# Mutating a minibinder against a Cyanovirin-N domain protein

The binder covered a patch of a Cyanovirin-N domain-containing protein from Chaetomiaceae where a short helix, a pair of strands and a tryptophan-bearing loop came together. The surface mixed nonpolar side chains with exposed backbone and several acidic residues.

Target sequence, possibly one domain of the protein: MRFPFSLFVWVASIFATVAASSAFGNFSRSCTGVGLVRSFFLGATCCHPEDDGTYTESANELDLTMCIGLDQTSGRMRWEVYGKFSNYCTDCTIYTPTGKVEHLLTCSCEPLVGGRGPVRSTLNLDEGIANDWGILKCAGGIAASPRGGGD

Starting 72-residue minibinder: MLTEEEIKKMFEEKSSSVLSIAMKLLSETKDVELKKKVARVYLKYTEENGWDKGNSGKYYNHMKKILEKLEQ

Computed backbone of the complex, before any changes:
């Protein structure tokens, strides 16, 4: 029993962040008013249900650069902790296809490698962003609480 | 008064989140039977869409607790 306990721990901790990003999702099932704010922030108002059947709603702004990056080979956005996709992408919009509830982020993204020029990339925000009891979160990012902005 | 079909159509409107619509309906009525109906429709709707799993599953489980209290 001299196998290093630390090797087991290191492997689990390094890749837990990638697995956690796949565990986030479906924020739009409990949030409304979805849009981009200041180019790269996701703005939404999110429901926080209470045990007594009441609820509150909280406006959030989540910095998407904390959880979206760019695959430099394909030029496509991907979920990536501290991915800083804003370094590579411009002309971003969010839209919901007709008859759907998905919120699709679409940007013109230019990889640093390959010299290929801009690639149109689309990412489904419901794949990696959650409402955590009124607060937007993704792997690597936590939105600002609107409680502090009580005007 | 609201039918299950009417509640389901409200969920499909896309003017608000499904959870927000359900919680609003629960908060606006004192009729326990309507509260139970809203909760059951929410639970069925979320199951049909696969939202009872993963991160969304916590709101599914929350609504189940509300329904359990109402049925006591």
């Amino acid at each position: 029993m001299r196998f290093p306990f630390s090797l087991f721990v290191w492997v689990a901790s390094i890749f837990a962040t990638v697995a956690a990003s796949s565990a986030f999702g479906n924020f739009s099932r409990s949030c409304t008013g979805v849009g981009l704010v200041r180019s790269f922030f996701l703005g939404a108002t999110c429901c926080h249900p209470e045990d007594d059947g009441t609820y509150t709603e909280s406006a959030n702004e989540l910095d998407l650069t904390m959880c979206i990056g760019l695959d430099q080979t394909s030029g496509r956005m991907r979920w990536e902790v501290y991915g800083k996709f804003s370094n590579y992408c411009t002309d971003c919009t969010i839209y919901t296809p007709t008859g759907k509830v998905e919120h699709l982020l679409t940007c013109s993204c230019e990889p640093l490698v390959g010299g290929r020029g801009p690639v149109r990339s689309t990412l489904n925000l419901d794949e990696g962003i959650a409402n955590d009891w009124g607060i937007l979160k993704c792997a690597g990012g936590i939105a600002a609480s609107p409680r502090g902005g009580g005007d | 008064m609201l039918t299950e079909e009417e509640i389901k159509k409200m969920f499909e409107e896309k003017s608000s989140s499904v959870l927000s619509i359900a919680m609003k309906l629960l908060s606006e009525t004192k009729d326990v039977e309507l509260k139970k109906k809203v909760a059951r429709v929410y639970l069925k709707y979320t199951e049909e869409n696969g939202w009872d799993k993963g991160n969304s599953g916590k709101y599914y489980n929350h609504m189940k607790k509300i329904l359990e209290k109402l049925e006591q």

Binder helix 2 laid L19 and M23 over target C47 and P49, and K24 and S27 against target Y55. From helix 4, binder K58, Y59 and H62 gathered around target W133, while binder W51 reached from a loop to target R29.

All structures and changes in binding here were computed, not measured. Each variant was made from the incumbent, the best design up to that point, and mutations always refer to the binder.

1. The K14L+H62F+K69E variant, set against the starting design, was a weaker predicted binder. Binder H62 had packed against target P49, E50, D51 and W133 and hydrogen-bonded to the E50 backbone, a bond that a phenylalanine side chain cannot make. K69E also put an acid near target D51. Either could have hurt, but the variant had no reliable pose to inspect.

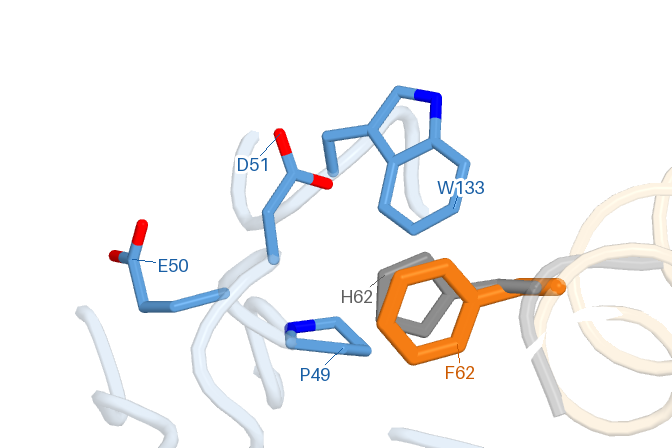
H62F beside target P49, E50, D51 and W133, with the old side chain gray, the new one orange and target residues blue. The close-ups each come from a single predicted structure, whose polar contacts are dashed; only those that persist from model to model count as bonds in the text.

2. The predicted effect of S20T+L26I on affinity was beneficial. Binder position 20 traded a hydrogen bond to target E57 for light contact with S30, C47, Y55 and E57. Binder I26 settled against target G53, which leucine had only grazed. A closer fit over that glycine may have helped, though neither mutation was tested alone. This became the incumbent.

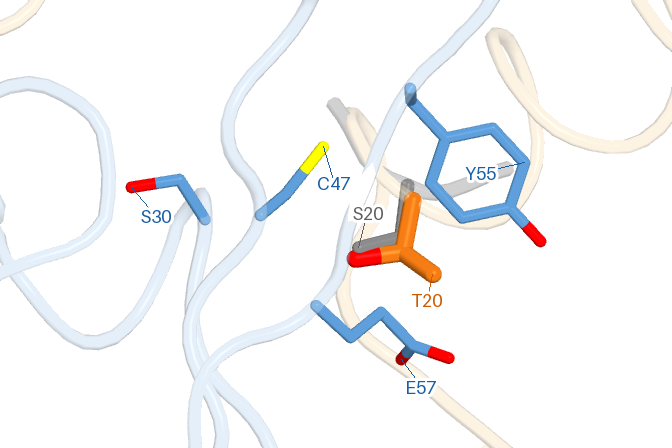
S20T with target S30, C47, Y55 and E57.

3. With L19F+W51F, the modelled association seemed to deteriorate. Binder F19 kept leucine's contacts with target S30, C47 and P49 and made a backbone hydrogen bond to R29. Binder F51 stayed on target R29 but exchanged V101 for N26. Elsewhere, hydrogen bonds from binder K14 and S56 disappeared while others formed, suggesting that the binder had shifted slightly.

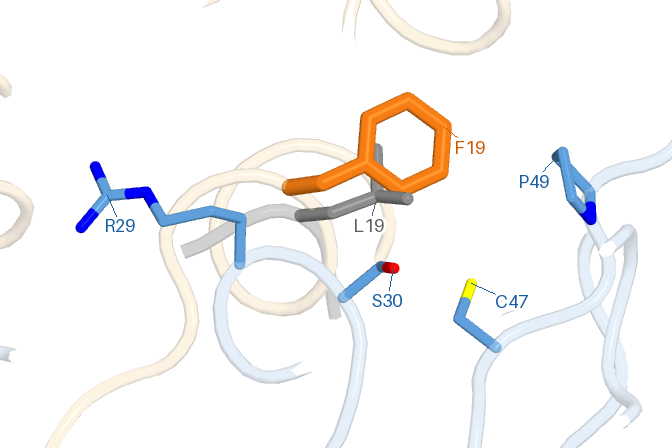
L19F with target R29, S30, C47 and P49.

4. Engineered into the incumbent, K24D+S56K+Y59V was predicted to loosen binding greatly, leaving no well-defined complex. Binder Y59 had packed against target S30, P49 and W133 and bonded to the N131 and W133 backbone, and valine has neither its reach nor its hydroxyl. S56K also replaced a hydrogen-bond partner of target R29 with a potentially repulsive charge.

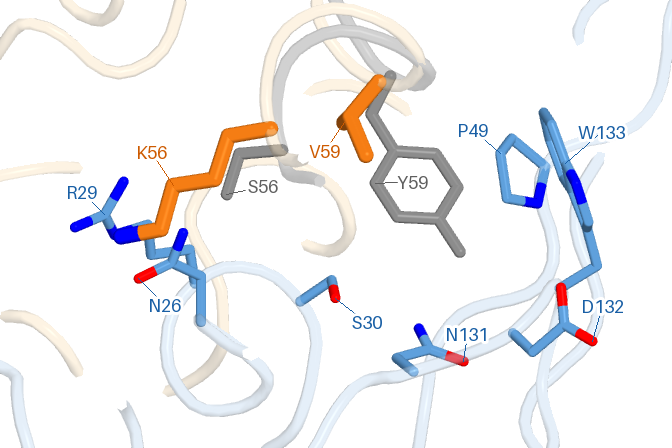
Y59V and S56K, laid onto the earlier pose, with target R29, S30, P49, N131 and W133.

5. The S15L+Y59R+H62F variant was a far weaker predicted binder than the incumbent and could not be placed with confidence. Binder S15 had made no lasting contact, so suspicion fell on Y59 and H62, which had both combined ring packing on target P49 and W133 with hydrogen bonds to the target backbone.

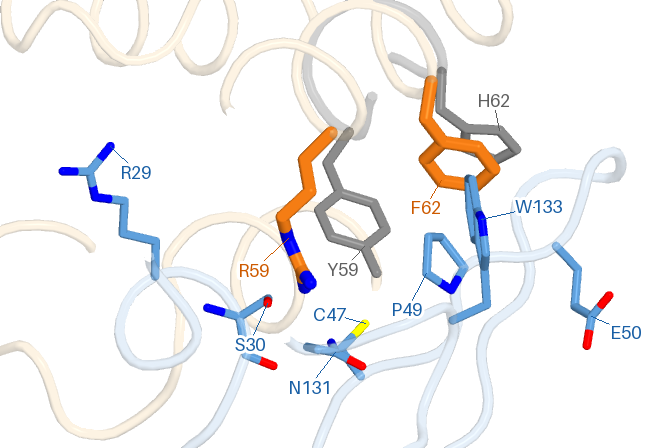
Y59R and H62F, laid onto the earlier pose, with target P49, E50, N131 and W133.

6. For K14N+S27D, the expected effect on affinity was severely detrimental. Binder K14 had reached the backbone of target K100, and binder S27 had rested against target Y55. Asparagine may have been too short, and a carboxylate is costly to desolvate beside an aromatic ring, but no dependable pose emerged to check either idea.

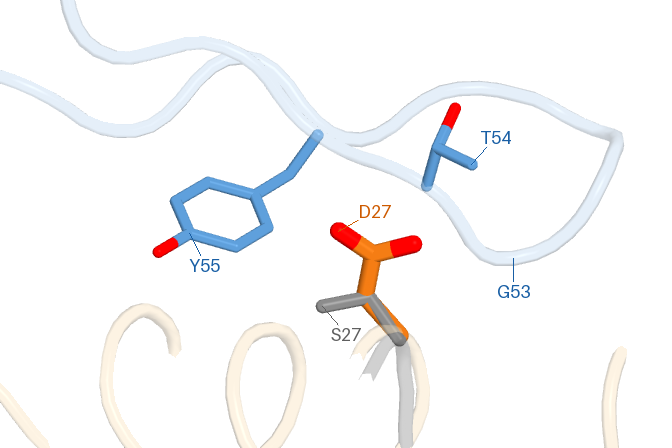
S27D with target G53, T54 and Y55.

7. With I26F+W51R, the computed association seemed to deteriorate sharply, and the binder's placement became uncertain. Phenylalanine may have been too bulky where binder I26 met target G53. Arginine replaced a tryptophan that had lain against target R29 and V101, plausibly turning favorable packing into charge repulsion.

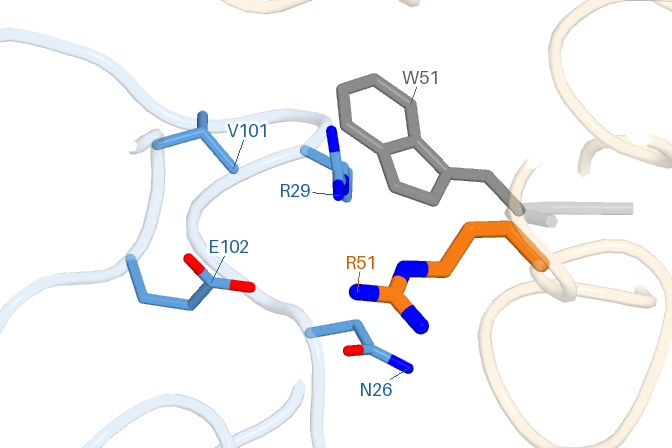
W51R with target N26, R29, V101 and E102.

8. Introduced into the incumbent, Y59K+H62I greatly loosened predicted binding, and no convincing pose remained. Both binder rings facing target P49 and W133 were removed at once. A flexible lysine and a branched isoleucine probably could not reproduce their flat packing surfaces and well-placed hydrogen bonds.

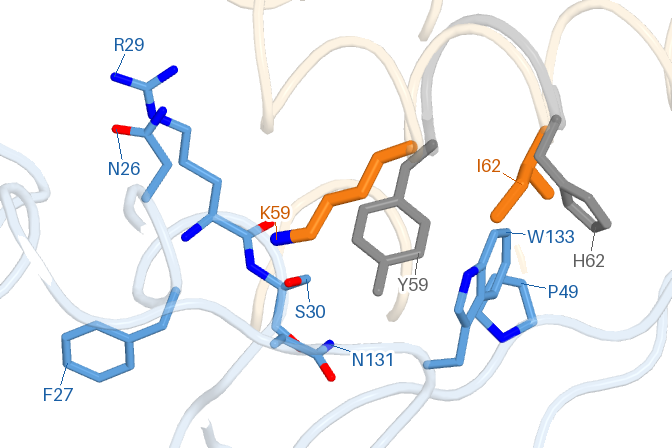
Y59K and H62I, laid onto the earlier pose, with target S30, P49, N131 and W133.

9. The S17N+W51Q variant, compared with the incumbent, was modelled as a much weaker binder. Binder residue 17 moved from target S30 and C31 to T32, and binder Q51 kept target R29 but lost V101. Binder K14, S56 and Y59 also gave up contacts. Backbone hydrogen bonds gained between binder V18 and L19 and target R29 apparently did not compensate.

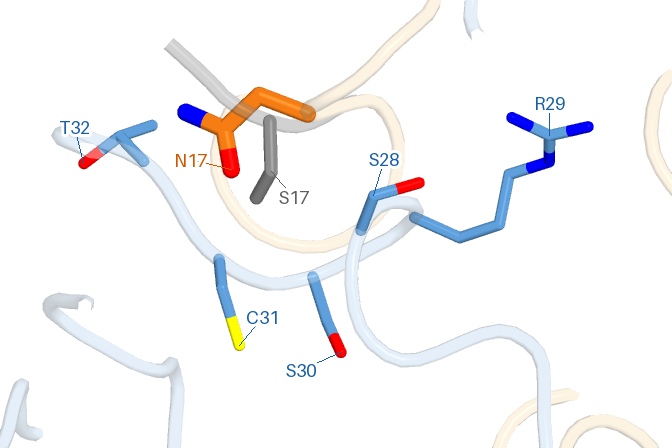
S17N with target S30, C31 and T32.

10. The computed effect of S15A+S16Y+K24Y on affinity was favorable. Binder Y16 packed against target T32, which serine had only brushed, and neighboring binder S17 gained a backbone hydrogen bond to the same threonine. Binder Y24 kept the contact with target Y55, now offering an aromatic ring, while binder A15 hardly touched the target. Either tyrosine could have supplied the gain, and all three mutations were carried forward.

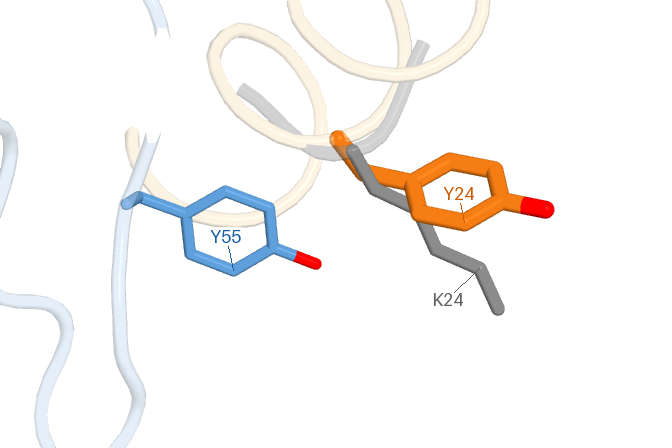
K24Y with target Y55.

11. With K53F+S56H, the predicted association seemed to worsen greatly. Binder position 53 made no steady contact before or after. Binder H56 leaned on target R29 where serine had hydrogen-bonded to it, binder W51 lost target V101, and binder Y59 lost target S30. The larger residue at 56 may have disturbed its neighbors.

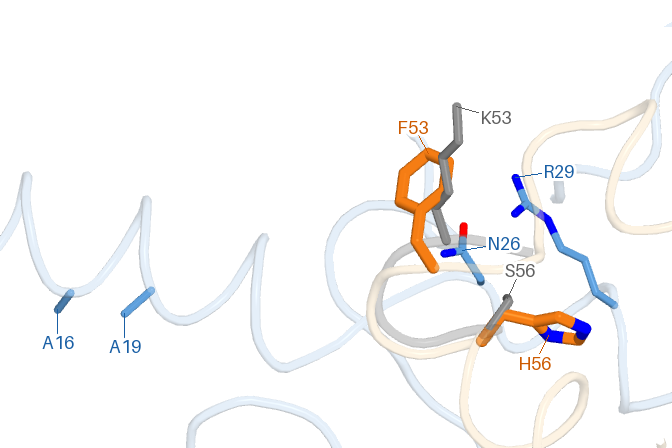
S56H and K53F with target A16, A19, N26 and R29.

12. Built into the incumbent, L19F+K69E was expected to loosen binding drastically, and it yielded no trustworthy pose. Binder L19 had fitted against target S30, C47 and P49, and binder K69 had sat just within reach of target D51. Phenylalanine had been accommodated in variant 3, so an imperfect fit may here have been compounded by repulsion between acids.

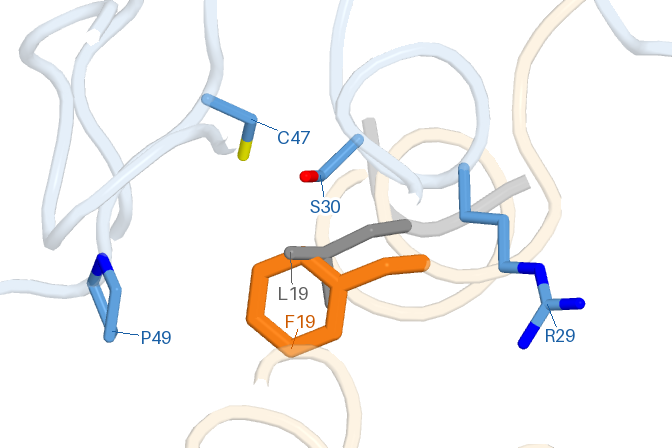
L19F beside target R29, S30, C47 and P49.

13. The L19F+S56D variant was a far weaker predicted binder than the incumbent, again without a settled pose. Aspartate might have seemed a good partner for target R29, to which binder S56 had bonded. Every variant carrying L19F had now lost ground, which cast doubt on the phenylalanine without isolating it.

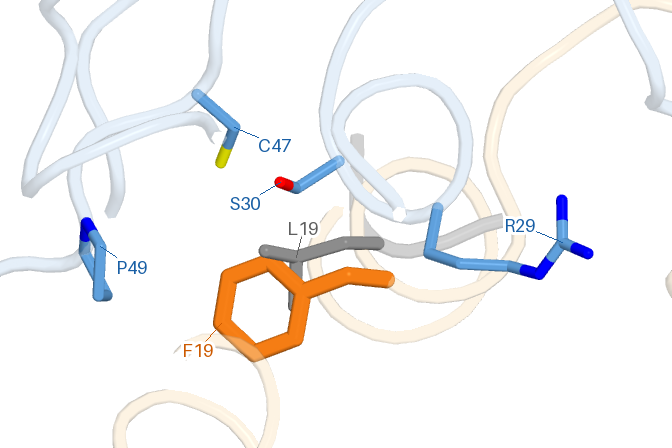
L19F near target R29, S30, C47 and P49.

14. The modelled effect of A15T+T20Q+G54P on affinity was strongly detrimental. Binder Q20 actually packed against target T32 and C47 and hydrogen-bonded to E57, but binder S17 lost its bond to target T32 and binder I26 left target G53. Contacts at binder positions 15 and 54 were unchanged. Glutamine may have displaced helix 2, or proline may have strained its loop.

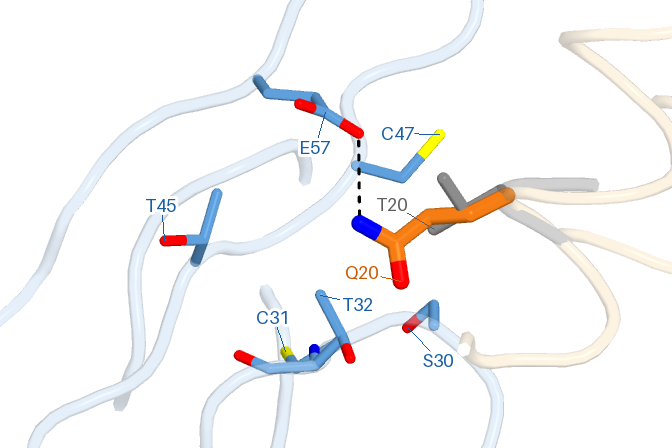
T20Q with target S30, T32, C47 and E57.

15. With I26T+H62L+I66L, the computed association seemed to deteriorate severely, and no clear binding mode was left. Leucine could not replace the hydrogen bond from binder H62 to the target E50 backbone, and threonine offered target G53 less nonpolar surface. Binder I66 had only skimmed the target, making it a less obvious cause.

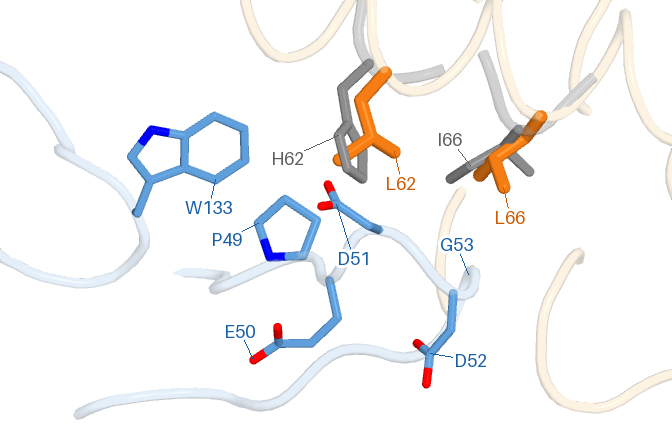
H62L and I66L with target P49, E50, D51, G53 and W133.

16. Engineered into the incumbent, Y16L+N55M+K69R greatly loosened modelled binding. Binder L16 still met target T32, and binder M55 traded a hydrogen bond to the target G25 backbone for packing on A23 and F24. Binder R69 gained a bond to the target D51 backbone, while binder H62 lost its packing on target E50. These exchanges did not readily explain so large a loss.

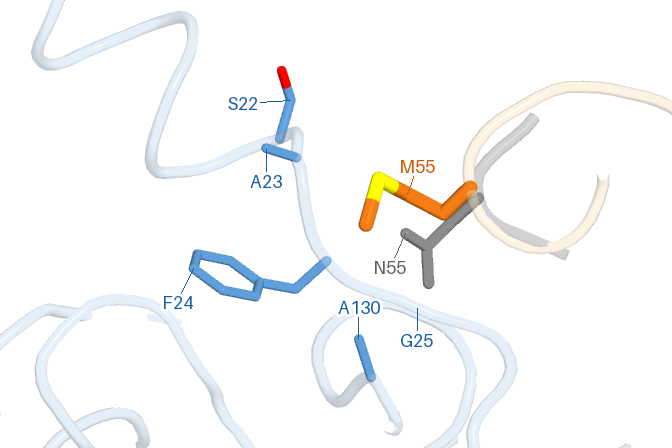
N55M with target A23, F24 and G25.

17. The T3S+T46N variant, set against the incumbent, was a stronger predicted binder and replaced it. Neither position made steady contact with the target before or after. Binder Y59 even lost a hydrogen bond to target N131, though it still bonded to that residue's backbone. The contacts did not account for the gain.

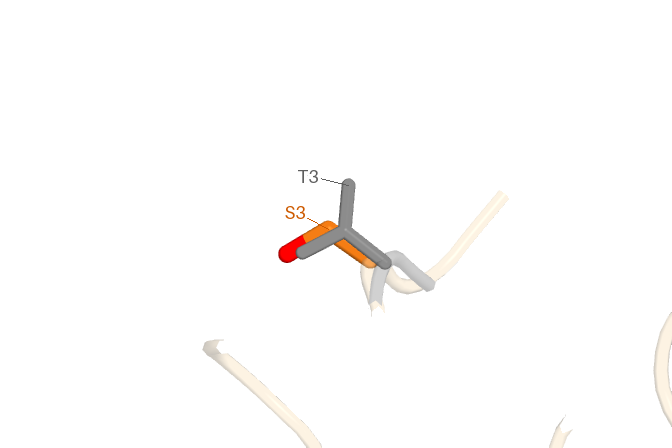
T3S, with no target residue close enough to be drawn.

18. The expected effect of Y16M+M23F+Y59M on affinity was highly detrimental, with no reliable complex formed. Binder M23 had fitted among target C47, P49, G53 and Y55, where a rigid ring might adapt less well. The new methionines also removed the ring against target T32 and the ring and hydroxyl beside target W133.

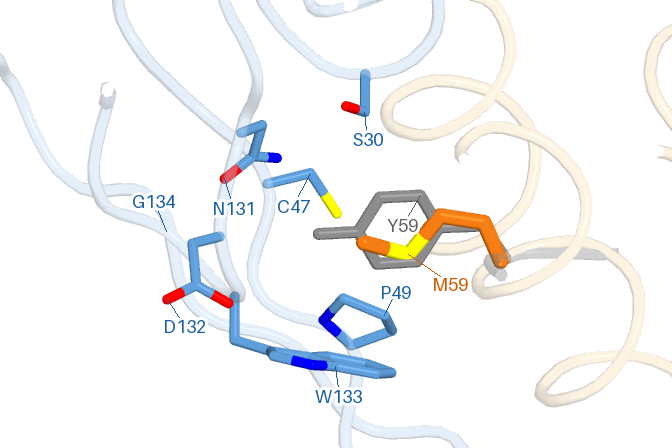
Y59M, laid onto the earlier pose, with target S30, P49, N131 and W133.

19. With V18M+L19N+S27A, the predicted association seemed to deteriorate greatly, and the pose was uncertain. Asparagine put a polar amide where binder L19 had covered target S30, C47 and P49, a likely cost. Added bulk at binder position 18, near target R29, or the loss of a hydroxyl beside target Y55 could also have contributed.

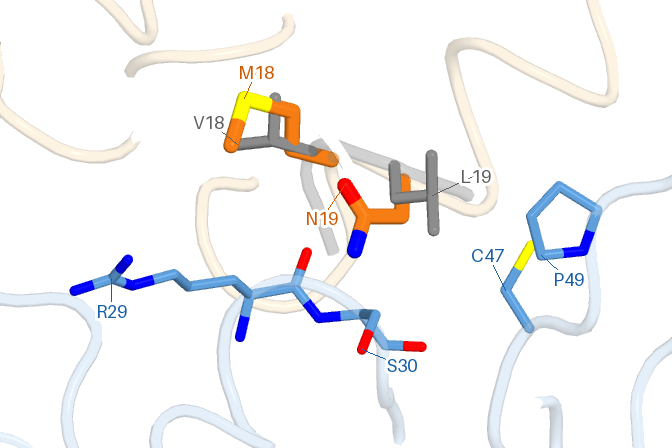
L19N and V18M, laid onto the earlier pose, with target R29, S30, C47 and P49.

The best design overall was variant 17, which carried T3S+S15A+S16Y+S20T+K24Y+L26I+T46N. It was predicted to bind far better than the starting design, and its interface was modelled with confidence.

Final sequence: MLSEEEIKKMFEEKAYSVLTIAMYLISETKDVELKKKVARVYLKYNEENGWDKGNSGKYYNHMKKILEKLEQ

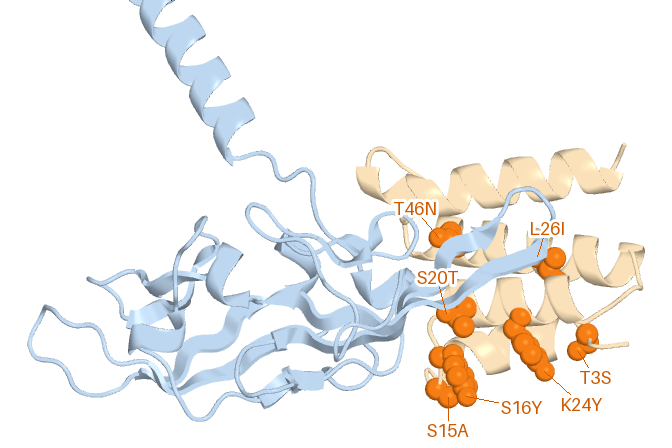
The final complex, with the target pale blue, the binder pale orange and side chains that differ from the start as orange spheres.

The predictions favored a binder that covered target C47 and P49 with aliphatic side chains, L19 and M23, and met target W133 with rings that could also hydrogen-bond to backbone, Y59 and H62. Beside these, binder K58 formed a salt bridge with target D132, and the broad ring of binder W51 spanned target R29 and V101. At the edges, the favored design placed tyrosines at binder positions 16 and 24 against target T32 and Y55, isoleucine at 26 against target G53, and small hydroxyl-bearing residues at binder positions 17, 20, 27 and 56.

Because mutations always came in groups, these preferences remained inferences. On the binder, the predictions disfavored variants that replaced W51, Y59 or H62, put phenylalanine at 19, 23 or 26, made 19 or 26 polar, or brought acids to 27 and 69, next to target Y55 and D51.